User: The target is a bacterial YCII-related domain-containing protein.

Target sequence: MSGFYAIITHDKPGATATRMEKLKEHLSHIEAGLDRLAVAGPLRDAQGNFTGSLLVVKAESEADARALLEQDPYYKAQIWSDIEIRAFNAAAGDWVGGKSW

Starting antibody Fv, with heavy (HC) and light (LC) chains each numbered sequentially: VH: DVQLQESGPSLVKPSQTLSLTCSVTGDSVSSRLWSWIRKFPGNRLEYMGYVNSDDTTYYNPSLKSRISITRDTSKNQYYLDLNSVTTEDTATYYCANENFDYWGQGTLVTVSA VL: DIVLTQSPATLSVTPGNSVSLSCRASQSVYFYLHWYQQKSHESPRLLIKYANELQSGIPSRFRGRGRGTRFRLSINSVETEDFGMYFCQQIVDIPLTFGGGTKLEIK

Advisor: All structures and binding changes here come from a computational model, not from measurement.

User: What happens with leucine in place of HC Asn52 and isoleucine in place of LC Val92?

Advisor: Asn52 hydrogen-bonds to the target's Gly14 backbone and touches Ala17, while Val92 meets its Leu23. The pair is predicted to bind far worse, with no reliable pose. Leucine cannot make that hydrogen bond, though either change could be responsible.

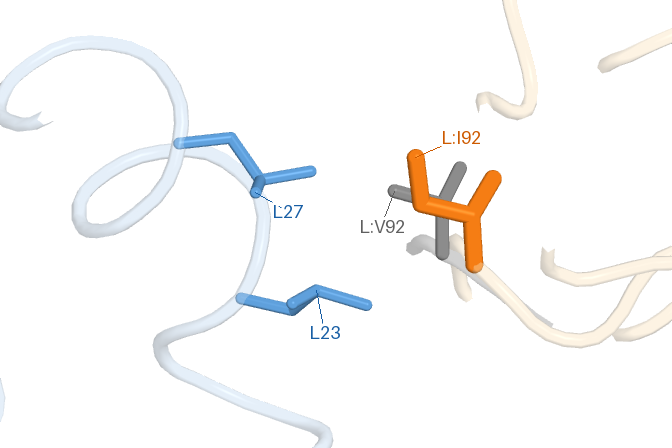
Isoleucine in place of LC Val92 near target Leu23 and Leu27, with the old side chain gray, the new orange and the target blue. Each close-up shows one of several predicted models, with close polar atoms joined by dashes; the text follows the consensus of the predictions, so the two can differ.

User: And glutamate in place of HC Leu33, with asparagine in place of LC Asp93?

Advisor: Leu33 rests against target Thr16, Ala17 and Met20, and Asp93 forms a salt bridge with target Lys24. Predicted binding diminishes sharply, and the placement becomes uncertain. Burying a charge in that largely nonpolar patch is probably costly.

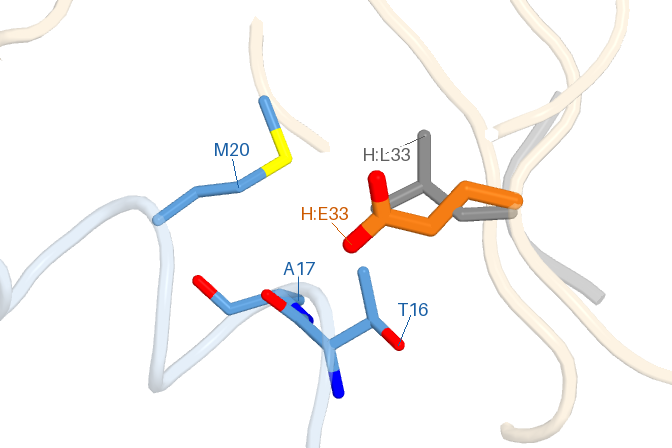
Glutamate in place of HC Leu33, overlaid on the baseline pose by target Thr16, Ala17 and Met20.

User: What about glycine in place of LC Glu53 and proline in place of LC Asp93?

Advisor: These acids pair with target Arg44 and Lys24, respectively. The variant is predicted to bind worse. Both salt bridges disappear, and HC Leu33, LC Gln27 and LC Tyr30 also lose contacts, suggesting a wider loosening.

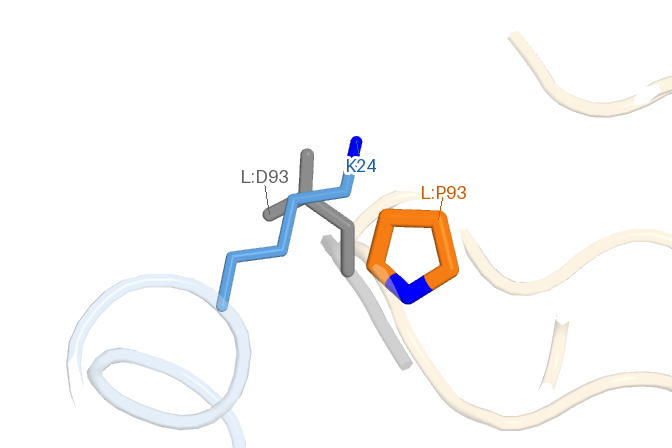
Proline in place of LC Asp93 beside target Lys24.

User: Suppose we put arginine in place of both HC Asn52 and LC Tyr32?

Advisor: Asn52 sits at the target's Gly14 loop, and Tyr32 covers its helical Leu23 and Leu27. This step is predicted to bind much worse and yields no dependable pose. Long, charged side chains may suit neither surface.

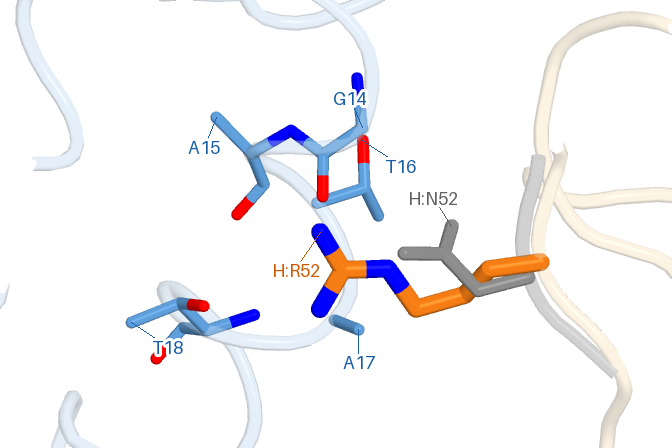
Arginine in place of HC Asn52, overlaid on the baseline pose by target Gly14 through Thr18.

User: How about histidine in place of HC Glu98 and glutamine in place of LC Phe31?

Advisor: Glu98, in CDR-H3, hydrogen-bonds to target Thr16; Phe31 has no lasting contact. Together the changes are predicted to boost binding, making this the baseline. His98 still touches Thr16 but hydrogen-bonds to target Asn49, while Gln31 stays clear. The new bond may help, although HC Asn52 loses its own.

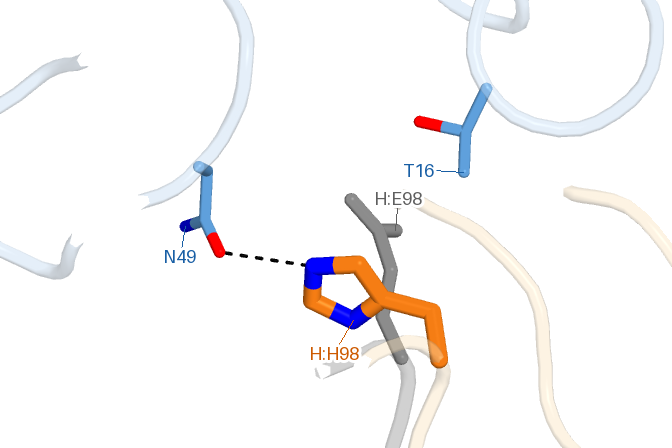
Histidine in place of HC Glu98 with target Thr16 and Asn49.

User: What of leucine in place of both HC Ser31 and LC Ile94?

Advisor: Ser31 makes no consistent contact, and Ile94 lies against target Met20 and Glu21. The design is predicted to bind better, so both changes carry forward. Leu94 keeps those neighbors, Leu31 finds none, and HC Asn52 regains its bond, while HC Arg32 and His98 lose some packing. The contacts offer no clear explanation.

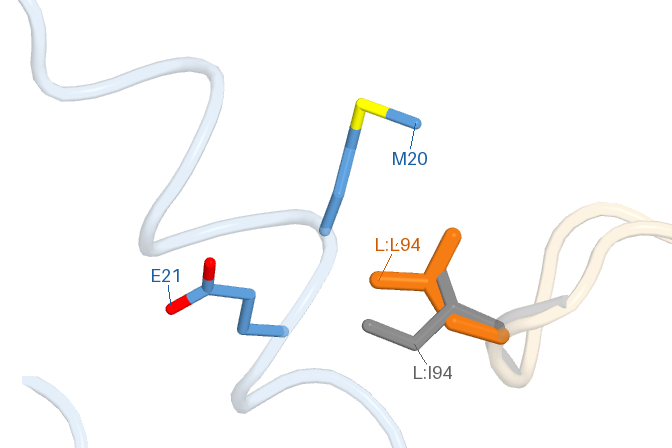
Leucine in place of LC Ile94 beside target Met20 and Glu21.

User: And threonine in place of HC Arg32, with aspartate in place of HC Asn99?

Advisor: Arg32 grazes target Asn49, to which Asn99 hydrogen-bonds. This combination is predicted to diminish binding. Thr32 just reaches target Thr16, Asp99 only brushes Gly48 and Asn49, and LC Tyr50 leaves target Phe50. Aspartate lacks the amide's hydrogen-bond donor, which may weaken the hold on this loop.

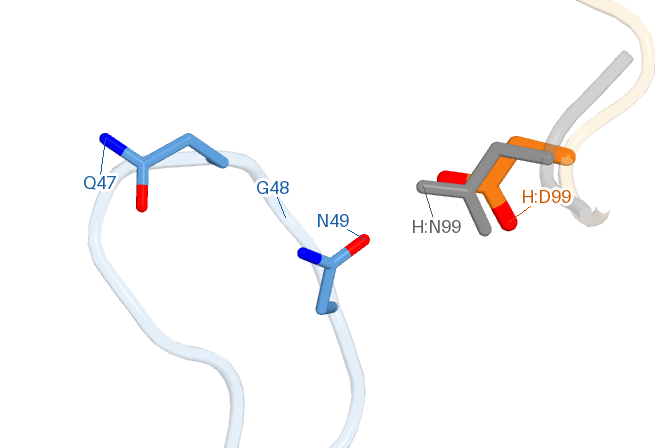
Aspartate in place of HC Asn99 near target Gln47, Gly48 and Asn49.

User: What about leucine in place of HC Ser53 and phenylalanine in place of HC Thr56?

Advisor: These CDR-H2 residues skim target Gly14 and Ala17, respectively. The result is predicted to bind far worse, without a trustworthy pose. There may be too little room for the added bulk.

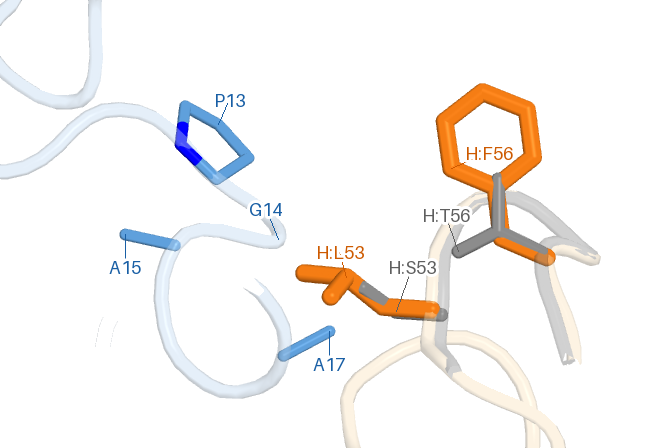
Leucine in place of HC Ser53 and phenylalanine in place of HC Thr56, overlaid on the baseline pose by target Pro13, Gly14, Ala15 and Ala17.

User: Suppose we take aspartate in place of HC Leu33 and tryptophan in place of LC Tyr50?

Advisor: Leu33 covers the target's Met20 patch, and Tyr50 leans on its Arg44 and Phe50. Predicted binding diminishes greatly, and no convincing pose emerges. An acid again seems ill suited to that patch, though the larger ring could contribute.

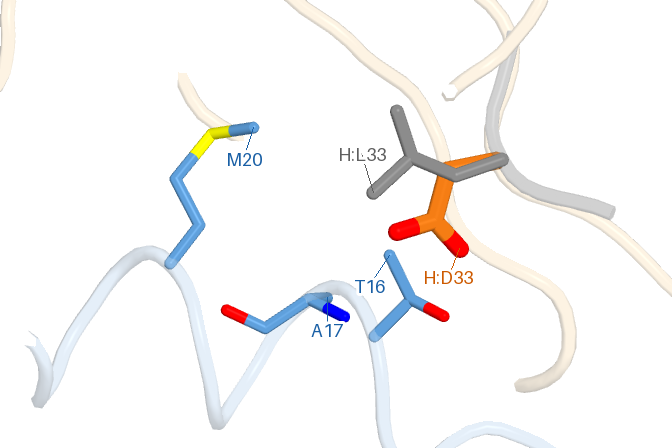
Aspartate in place of HC Leu33 near target Thr16, Ala17 and Met20.

User: How do phenylalanine in place of HC Asn52 and glutamate in place of HC His98 fare?

Advisor: Asn52 and His98 hydrogen-bond to target Gly14 and Asn49, respectively. The variant is predicted to bind much worse. Phe52 lies across target Gly14, Thr16 and Ala17, and Glu98 touches Thr16, but this packing apparently cannot replace the lost bonds.

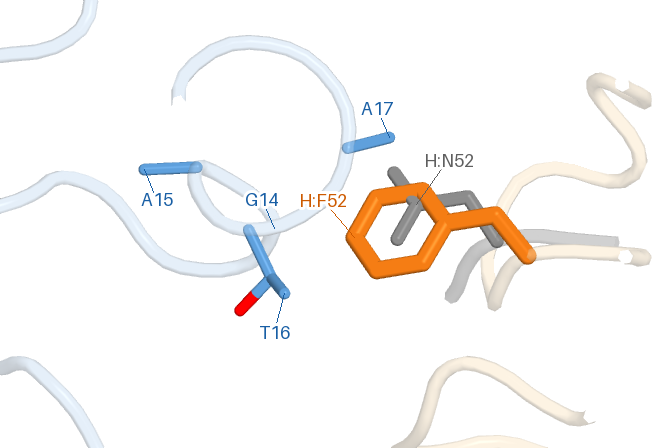
Phenylalanine in place of HC Asn52 by target Gly14 through Ala17.

User: And phenylalanine in place of both HC Leu33 and LC Tyr32?

Advisor: Both meet the target's helical surface, Leu33 around Met20 and Tyr32 at Leu23 and Leu27. The step is predicted to bind worse. The new rings keep those partners, but HC Asn52 loses its hydrogen bond and LC Tyr30 lets go of target Glu31. Extra bulk at HC 33 may shift the fit.

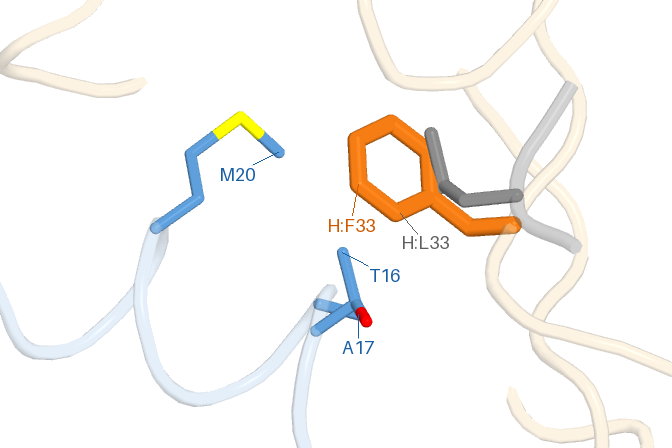
Phenylalanine in place of HC Leu33 against target Thr16, Ala17 and Met20.

User: What about histidine in place of HC Leu33 and glutamine in place of LC Asp93?

Advisor: Leu33 contacts target Thr16, Ala17 and Met20, while Asp93 pairs with Lys24. These changes are predicted to diminish binding severely. His33 keeps the same neighbors, Gln93 hydrogen-bonds to Lys24, and HC Tyr50 loses a bond to target Glu21. A polar ring probably matches the patch poorly.

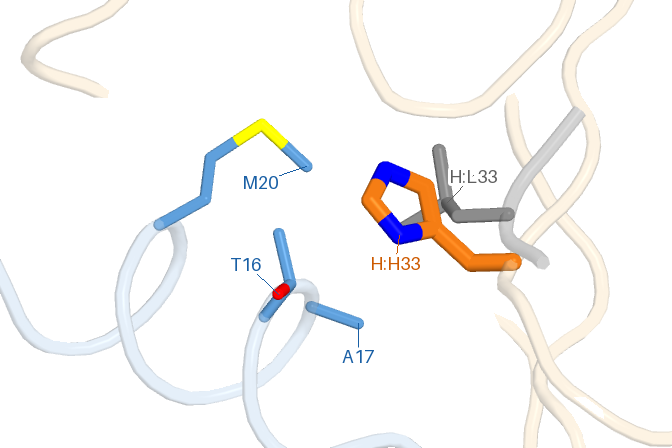
Histidine in place of HC Leu33 against target Thr16, Ala17 and Met20.

User: What follows from glutamine in place of HC His98 and alanine in place of LC Val29?

Advisor: His98 hydrogen-bonds to target Asn49, and Val29 has no stable contact. This design is predicted to bind better and becomes the baseline. Gln98 keeps the bond and Ala29 stays off the target. A flexible amide may meet Asn49 more comfortably, but the contacts don't reveal which change helps.

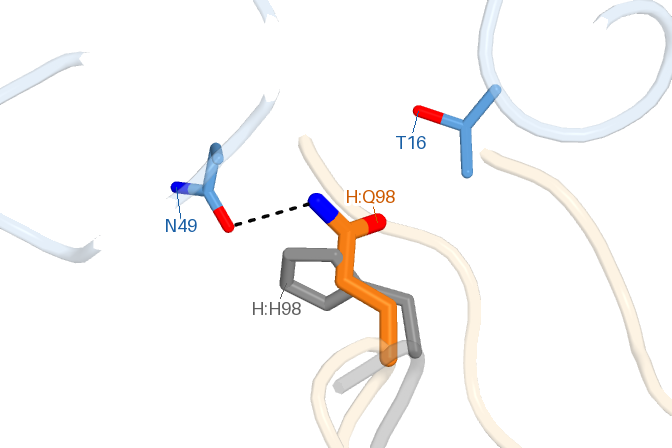
Glutamine in place of HC His98 with target Thr16 and Asn49.

User: And aspartate in place of LC Gln55, with valine in place of LC Ile91?

Advisor: Gln55 doesn't engage the target, and Ile91 only grazes its Leu23. Predicted binding is about the same, so the baseline stands. The replacements are just as peripheral, which probably explains it.

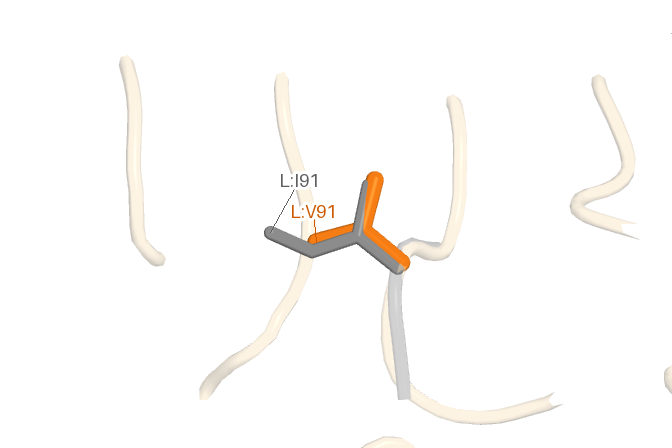
Valine in place of LC Ile91, with no target residue close enough to draw.

User: How about serine in place of LC Asp93 and isoleucine in place of LC Leu96?

Advisor: In CDR-L3, Asp93 has its salt bridge to target Lys24, and Leu96 presses on Met20. The variant is predicted to bind about as well, and neither change is kept. Ser93 still touches Lys24, while Ile96 hardly reaches Met20. The salt bridge thus seems dispensable, so its loss alone is unlikely to explain the earlier drops.

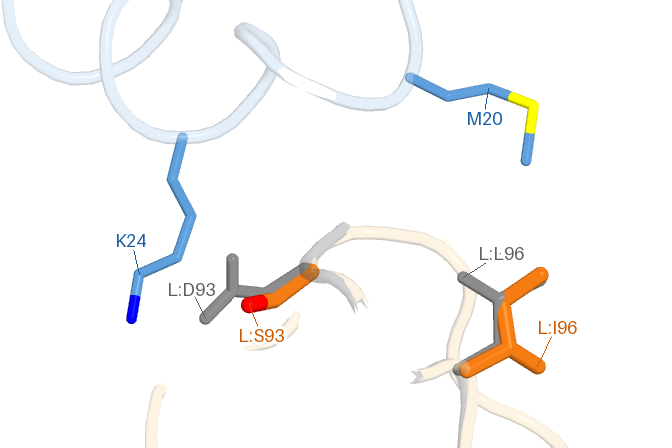
Serine in place of LC Asp93 and isoleucine in place of LC Leu96 by target Lys24 and Met20.

User: Which design comes out best, and what does this target want?

Advisor: The best carries HC Leu31 and Gln98 with LC Ala29, Gln31 and Leu94. It has a confidently modelled interface and is predicted to bind far better than the start.

Its sequence: VH: DVQLQESGPSLVKPSQTLSLTCSVTGDSVSLRLWSWIRKFPGNRLEYMGYVNSDDTTYYNPSLKSRISITRDTSKNQYYLDLNSVTTEDTATYYCANQNFDYWGQGTLVTVSA VL: DIVLTQSPATLSVTPGNSVSLSCRASQSAYQYLHWYQQKSHESPRLLIKYANELQSGIPSRFRGRGRGTRFRLSINSVETEDFGMYFCQQIVDLPLTFGGGTKLEIK

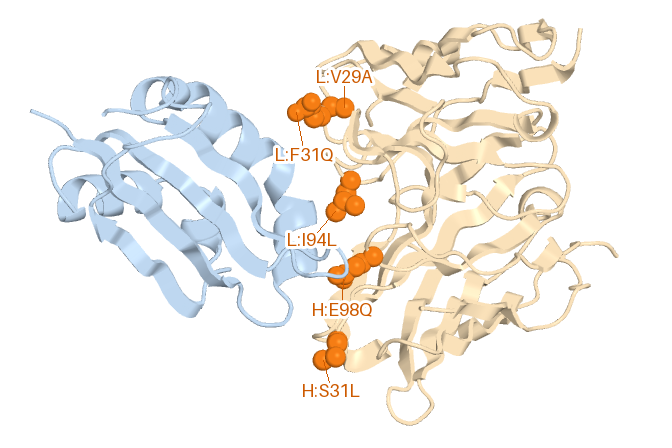
The whole final complex, with the target pale blue, the binder pale orange and changed side chains as orange spheres.

Because changes come in pairs, individual preferences are inferences. The predictions favor nonpolar cover for the target's helical face: leucines at HC 33 and LC 94 around Met20, and LC Tyr30, Tyr32 and Val92 over Leu23 and Leu27. At the loops they favor neutral hydrogen-bonding side chains, with HC Asn52 at target Gly14 and HC Gln98 and Asn99 at Asn49. LC Tyr50 covers target Phe50, and LC Glu53 pairs with Arg44, while LC 93, facing Lys24, appears to accept aspartate or serine. They argue against charges or rings at HC 33, acids at HC 98 and 99, and added bulk in CDR-H2.